# Nanobody edits against a Riemerella anatipestifer T9SS type A sorting domain-containing protein

The target is the T9SS type A sorting domain-containing protein of Riemerella anatipestifer, possibly one domain of it: MDDIVVTETTMSVSNINAKKINLVKNTVVDTQLLFGADADIKIYNVNGQLVKSAKVNNGEALNLSSLPKGVYIVSGEVNGEKVSQKIIKK

The starting nanobody, numbered sequentially along its chain: QVQLQESGGGLVQAGDSLRLSCAASGRTSSIQNVGWFRQAPGKEREFVAGIIWNIGFTHYADFVKGRFTISRDNVKNTVYLQMNSLKPEDTAVYYCAATDDPGVPRSASDFDYWGQGTQVTVSS

Predicted starting complex, target first:
């Protein structure tokens, strides 16, 4: 990622769309994954298999109790920025 | 556009190690995933390893069995494949590939940009 870039806020060399954007609020999940943004999200296991897909709003929780314990990747797009986050399902 | 350049291939003996490099240039800010694939003569291109660029998450094909490690250097826009305990069946052209798909891509059709490949030959 070598854009200098940008945002959607006031532009500066250090600012901009390069800011980290979080999709989920809790990266260690017992039963509920909490979202901090509106997004169409997908959740993948470590083998790249899609295990859940949902449309979520900021503040919404998604129940993951059916997923086995393990590492998952949650991906989505927030304000045009593509985001991936690792979560650990307990 | 993104350009990918592989290097580090060569002829080695079974049991040896090699490190492949993939240098990315051009409009690299959109890259979300980088992967290594390989293709032996007469076979389809198959997934070897992948890394999610911005979080460093790595994943591997089952045949790797801990012998290969993918890693990245964000400063150099370079991805590496460290290959240990090489076997004759690892002989192939190895390709670096990249995509702006933010998921966990593992199929060749999931990747948009490809390098030219580097030959790895493992003699017994």
């Amino acid at each position: 990622m070598d854009d200098i870039v940008v945002t959607e806020t006031t532009m500066s060399v250090s600012n901009i769309n390069a800011k980290k954007i979080n999709l989920v609020k809790n990266t260690v999940v017992d039963t509920q994954l909490l979202f901090g943004a509106d997004a169409d999200i997908k959740i993948y296991n470590v083998n790249g298999q899609l295990v859940k897909s949902a449309k979520v709003n900021n503040g919404e929780a998604l129940n993951l109790s059916s997923l086995p314990k393990g590492v998952y990747i949650v991906s989505g797009e927030v304000n045009g920025e593509k985001v991936s986050q690792k979560i650990i399902k307990k | 556009q993104v350009q990918l350049q592989e290097s580090g291939g060569g002829l080695v003996q079974a049991g040896d190690s090699l490190r492949l490099s993939c240098a990315a240039s051009g409009r690299t800010s959109s890259i979300q995933n980088v992967g290594w694939f390989r293709q032996a003569p007469g076979k389809e291109r198959e997934f070897v390893a992948g890394i999610i660029w911005n979080i460093g998450f790595t994943h591997y094909a089952d045949f790797v069995k801990g012998r290969f490690t993918i890693s990245r250097d964000n400063v150099k826009n370079t991805v590496y494949l460290q290959m240990n305990s090489l076997k004759p069946e690892d002989t192939a052209v190895y390709y670096c590939a990249a995509t702006d798909d933010p998921g966990v891509p593992r199929s060749a059709s999931d990747f948009d940009y490809w390098g030219q490949g580097t030959q790895v030959t493992v003699s017994s």

All structures, and all judgments of whether an edit strengthens, weakens or maintains binding, are computed rather than measured.

## Round 1: F57I

F57I, in the binder's CDR2 loop, is predicted to destabilize the complex. The original ring rests against target V46, V71, I73 and K86, whereas the variant cannot be placed reliably. Isoleucine is also hydrophobic, so this largely nonpolar patch probably selects for shape too. The starting design remains the running best.

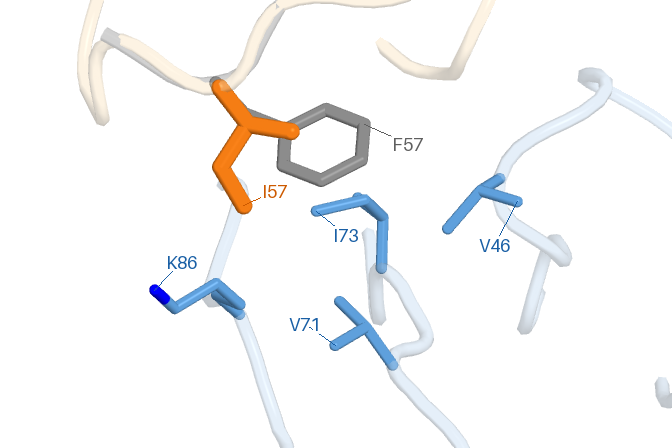
F57I on the earlier pose, with the old side chain gray, the new one orange and target V46, V71, I73 and K86 blue. In every panel, a dashed line is a polar contact in that particular model; only those that persist from model to model count as bonds in the text.

## Round 2: F57W+D100Y

With F57W in CDR2 and D100Y in CDR3, the nanobody is predicted to bind more weakly. No dependable pose emerges. Tryptophan may crowd the patch around target V71 and I73, while tyrosine gives up the charge that pairs binder D100 with target K82. Their effects cannot be separated here, and both are dropped.

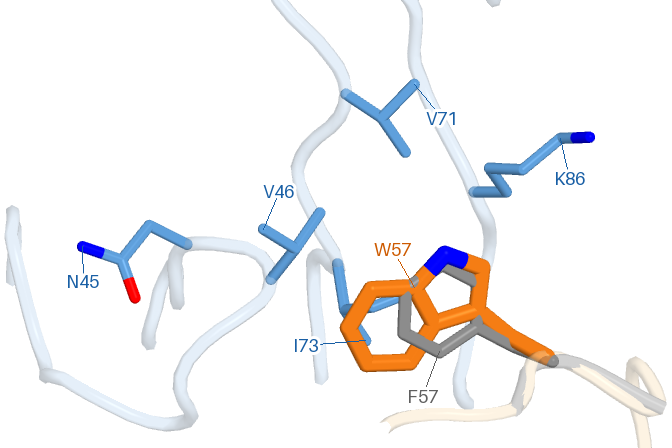
F57W on the earlier pose, beside target N45, V46, V71, I73 and K86.

## Round 3: T28P

The CDR1 edit T28P is predicted to be neutral and is not kept. Threonine only grazes target M1, and proline finds no lasting partner. The pose shifts and binder P102 gains contact with target S75, without apparent benefit.

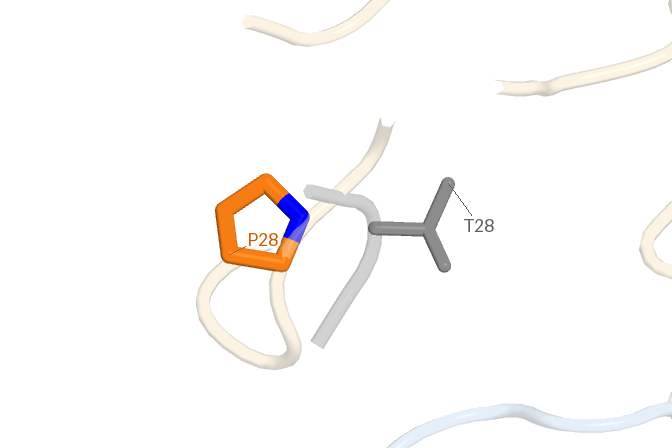
T28P, with the old binder on the new pose and no target residue close enough to draw.

## Round 4: P102K

P102K, in CDR3, is expected to reduce affinity and is discarded. Proline lies against target K82, and its backbone hydrogen-bonds to target S84; with lysine, the binder's placement becomes uncertain. Lost loop rigidity and a positive charge beside target K82 are both plausible causes.

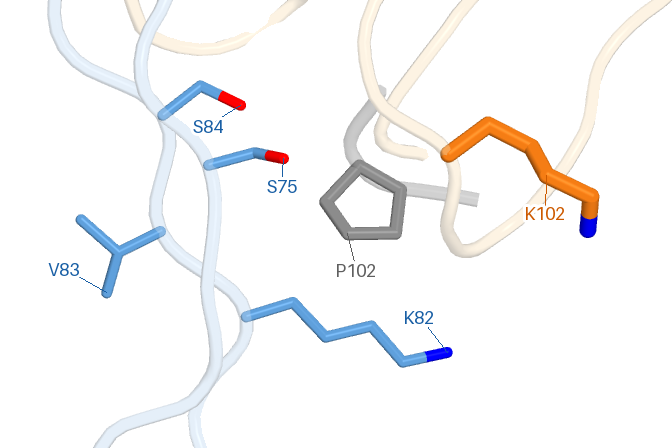
P102K on the earlier pose, near target S75, K82, V83 and S84.

## Round 5: F57Y

A deleterious effect is predicted for F57Y in CDR2. Tyrosine adds only a hydroxyl, yet the packing against target V46, V71, I73 and K86 gives way to an unresolved pose. Burying that polar group may be costly. Together with F57I, this suggests a preference for a flat, nonpolar ring, and phenylalanine stays.

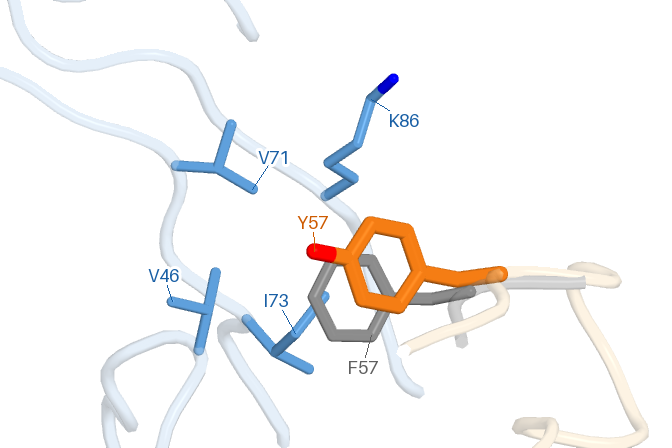
F57Y with target V46, V71, I73 and K86.

## Round 6: S29N

S29N, in CDR1, is expected to leave affinity about the same. Serine brushes target M1, D2 and D3, while asparagine makes no steady contact. Binder P102 meets target S75 in the shifted pose, but the running best is unchanged.

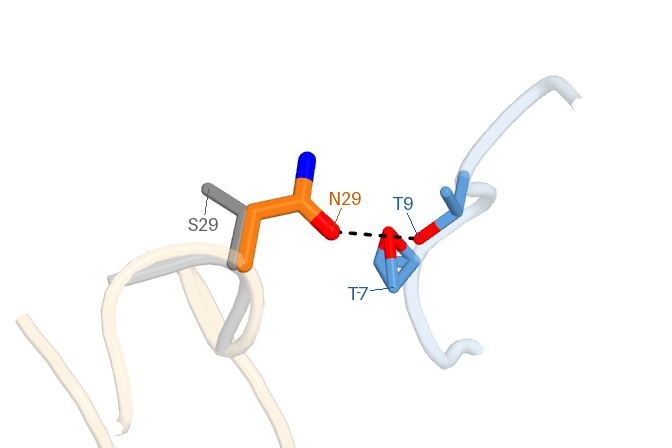
S29N near target T7 and T9, with the old binder on the new pose.

## Round 7: S29I

The hydrophobic edit S29I is predicted to be neutral and is set aside. The pose moves, and isoleucine replaces serine's faint contact with the target's N terminus with nothing persistent. Hydrophobicity presumably offers little without a surface to cover.

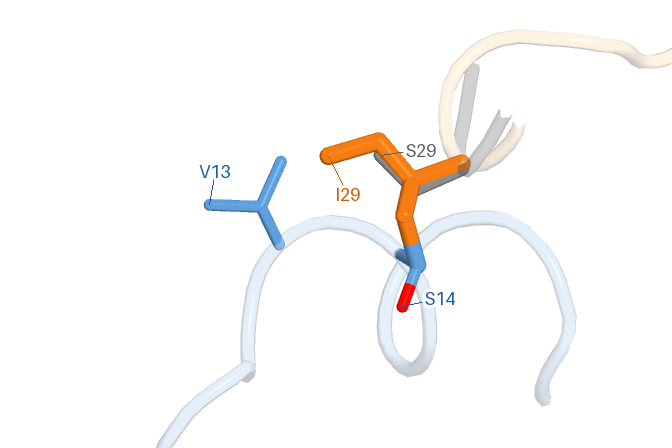
S29I near target V13 and S14, with the old binder on the new pose.

## Round 8: S29F

S29F is predicted neither to stabilize nor to destabilize the complex. The ring skims target T7 instead of the N terminus, and the altered pose loses the backbone hydrogen bond between binder P102 and target S84. The edit is not carried forward.

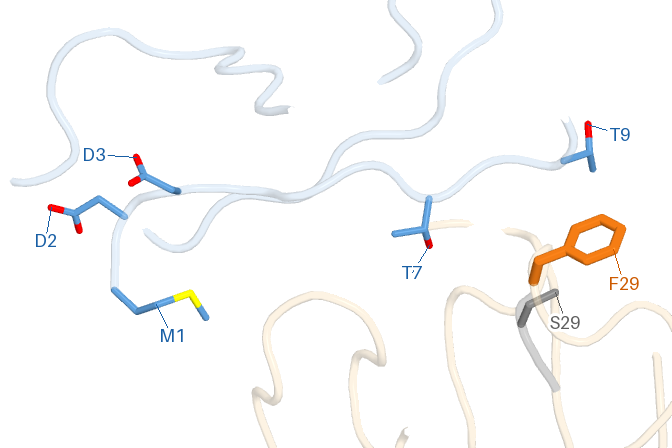
S29F with target M1, D2, D3, T7 and T9.

## Round 9: S29D

With S29D, the nanobody is predicted to bind about as tightly as the running best, so serine stays. Aspartate holds no target residue steadily, although the pose shifts and binder P102 reaches target S75. Tolerance of polar, aliphatic, aromatic and acidic replacements suggests that this position is peripheral.

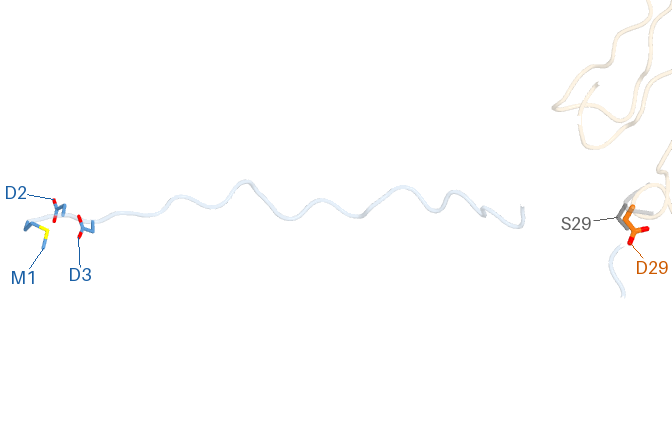
S29D with target M1, D2 and D3.

## Round 10: G103N

G103N, in CDR3, is predicted to be deleterious and is rejected. Glycine only lightly touches target Y44 and S75, and the variant has no trustworthy pose, so contacts explain little. The loop may need glycine's backbone freedom, or lack room for a side chain.

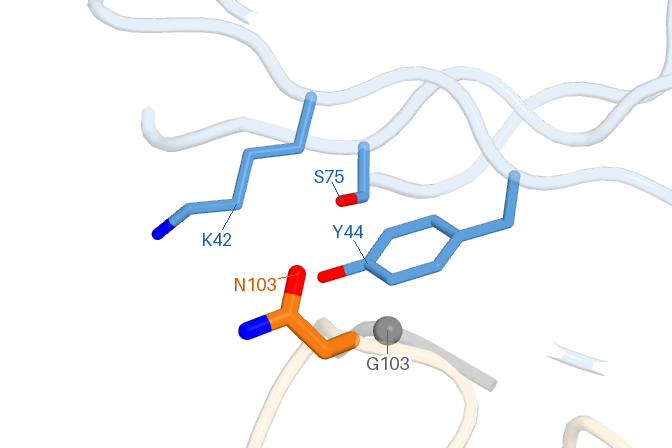
G103N on the earlier pose, beside target K42, Y44 and S75.

## Round 11: Q32F

Q32F, in CDR1, is expected to enhance affinity greatly. Glutamine contacts only target K82, whereas phenylalanine, in a shifted pose, extends along the target strand over K82, V83 and S84. A broad ring probably covers this surface better than a flexible amide, since even lysine offers a hydrocarbon stretch for packing. This variant becomes the running best.

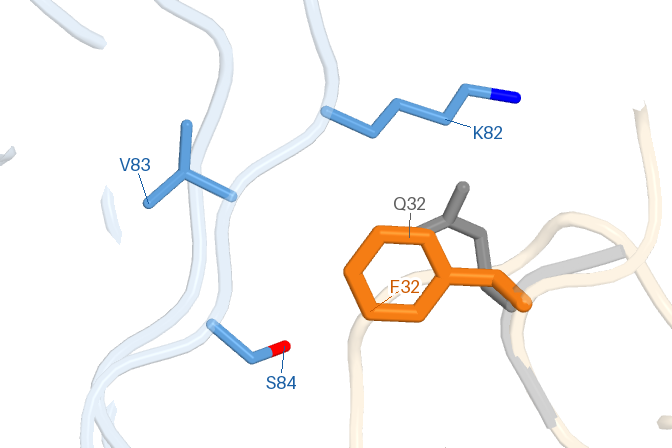
Q32F beside target K82, V83 and S84, with the old binder on the new pose.

## Round 12: G56D+D110A

Together, G56D in CDR2 and D110A in CDR3 are predicted to stabilize the complex. Neither position touches the target consistently before or after, and the shifted pose loses the packing of binder R106 against target G48. The contacts do not explain the gain, and neither edit can be credited alone. Both join Q32F in the running best.

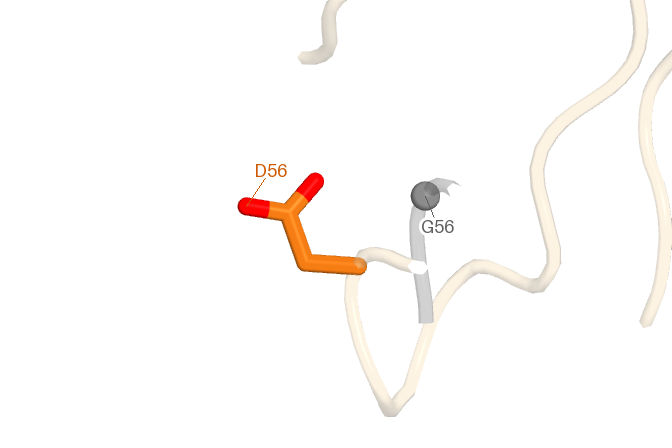
G56D, with no target residue close enough to draw.

## Round 13: I52S+I55N

Weaker binding is predicted for the CDR2 pair I52S+I55N. Binder I52 leans on target I73, a contact that serine loses. Binder I55 sits against target S84, whereas asparagine merely grazes target I73, S84, Q85 and K86 as the pose moves. Reduced nonpolar packing is a likely cause, though each edit's share is unknown. Neither is kept.

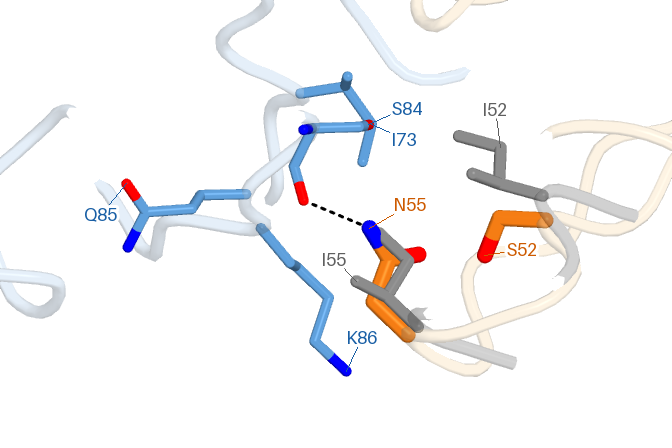
I52S+I55N with target I73, S84, Q85 and K86.

## Round 14: P102V

The CDR3 edit P102V is predicted to destabilize the complex severely and is dropped. Valine preserves packing with target S75 and K82 but loses the backbone hydrogen bond to target S84. That bond also disappears with the neutral S29F, so its loss may not be the whole explanation. Since lysine also fares poorly here, proline's constraint on the loop probably matters.

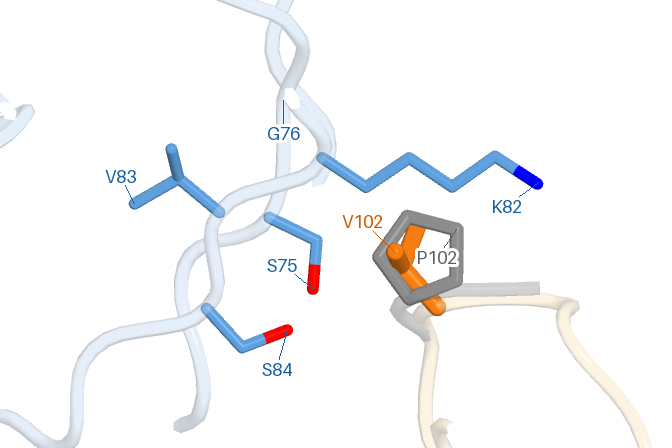
P102V with target S75, G76, K82, V83 and S84.

## Round 15: V104F

A large reduction in affinity is expected from V104F in CDR3. Valine nestles among target Y44, G48 and I73, but the phenylalanine variant has no reliable placement. The space seems to suit a compact hydrophobic group and may be too tight for a ring. Valine is retained.

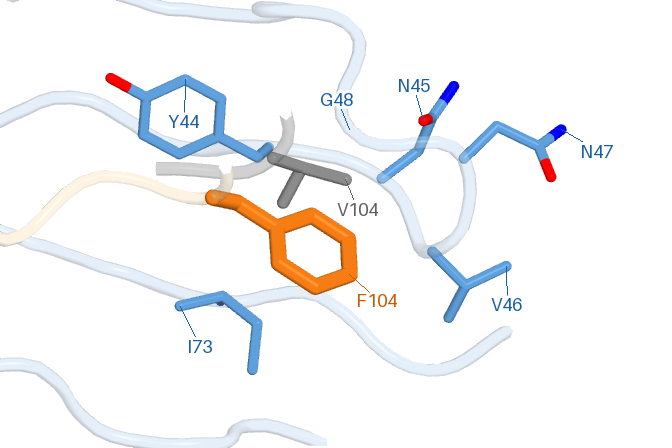
V104F with target Y44, N45, V46, N47, G48 and I73.

## Round 16: W53L

W53L, in CDR2, is predicted to be neutral. Tryptophan has no regular target partner, while leucine settles against target M11. An added nonpolar contact thus need not improve a design, and the running best stands.

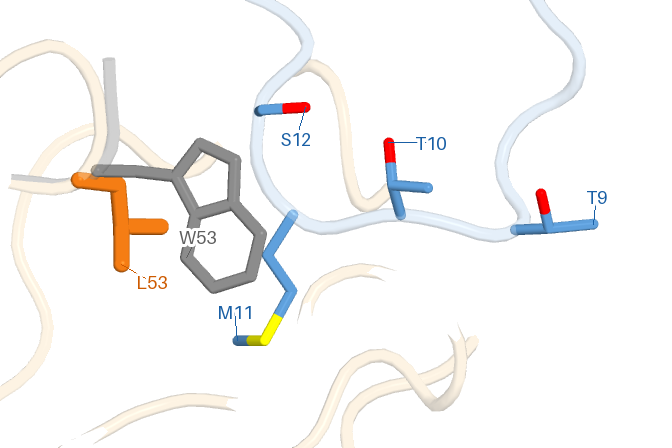
W53L with target T9, T10, M11 and S12.

## Round 17: I31L

Little change in affinity is expected from I31L in CDR1. The pose shifts, but neither isomer engages the target steadily, which may be why the different branching hardly matters. The edit is left out.

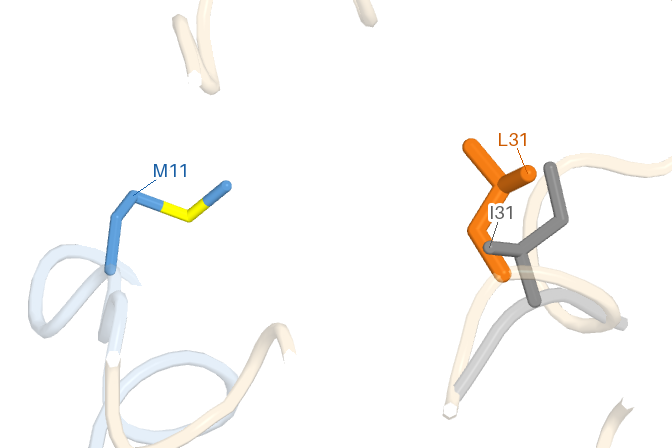
I31L with target M11.

## Round 18: D100Y

With D100Y alone in CDR3, the nanobody is predicted to bind much more weakly. Aspartate forms a salt bridge with target K82, while tyrosine scarcely reaches that lysine in the shifted pose. This points to an important charge pair, whose loss may also contribute in round 2. Aspartate stays.

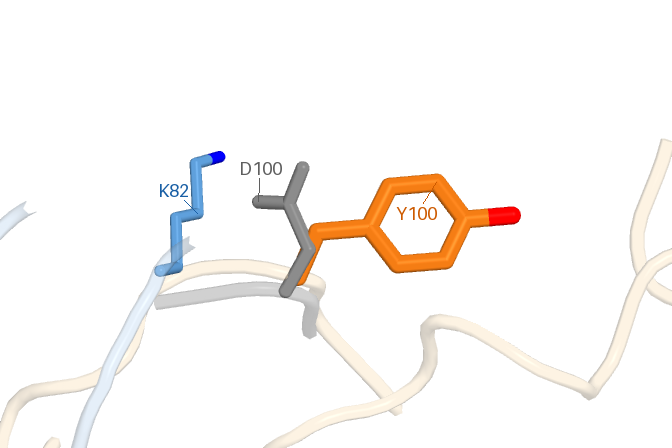
D100Y with target K82.

## Round 19: I52F

I52F, in CDR2, is predicted to be beneficial and enters the running best. Phenylalanine keeps the contact with target I73 and adds target S84. As the pose adjusts, binder I55 gains packing against target I73 and K86, and binder D56 gains a backbone hydrogen bond to target K86. The larger side chain may seat the whole loop better, consistent with the contact lost by serine in round 13.

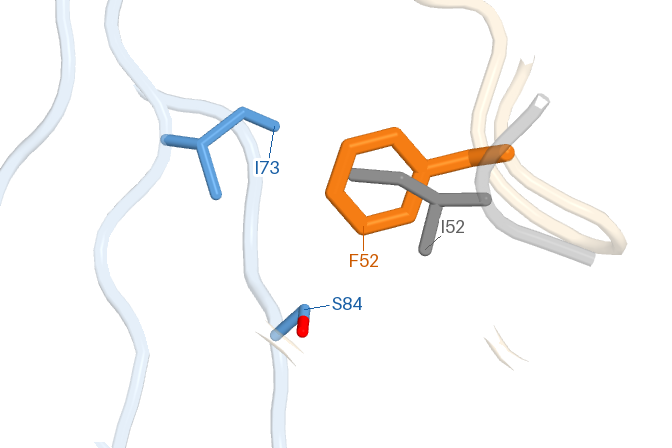
I52F with target I73 and S84.

## The final design: Q32F+I52F+G56D+D110A

The best design overall has a confidently modelled interface and is predicted to bind much more tightly than the starting nanobody: QVQLQESGGGLVQAGDSLRLSCAASGRTSSIFNVGWFRQAPGKEREFVAGIFWNIDFTHYADFVKGRFTISRDNVKNTVYLQMNSLKPEDTAVYYCAATDDPGVPRSASAFDYWGQGTQVTVSS

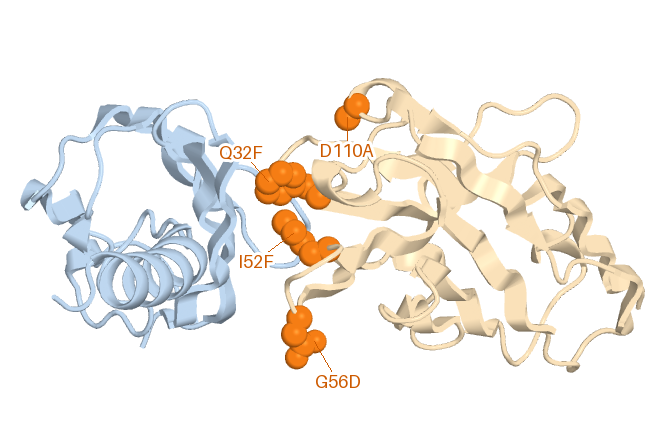
The final complex, with the target pale blue, the binder pale orange and the side chains of Q32F+I52F+G56D+D110A as orange spheres.

## What this target wants from a binder

The predictions favor nonpolar cover over the target's strands. Binder F32 lies along target K82, V83 and S84, binder F52 and I55 share target I73 and S84, and binder F57 covers target V46, V71 and I73. Phenylalanine is the best residue tried at binder positions 32, 52 and 57.

In CDR3, they favor a negative charge at 100 for target K82, proline at 102, glycine at 103 and a compact hydrophobic side chain at 104. Binder R106 hydrogen-bonds to the backbone of target N47, but no edit tests its importance. Binder D56 and A110 are supported only as a pair.

The predictions argue against isoleucine or tyrosine at binder position 57, small polar residues at 52 and 55 together, loss of the salt bridge, and added bulk at 103 or 104. Edits at binder positions 28, 29, 31 and 53 make little difference, so the more promising places to add surface appear to be those already facing the target's strands.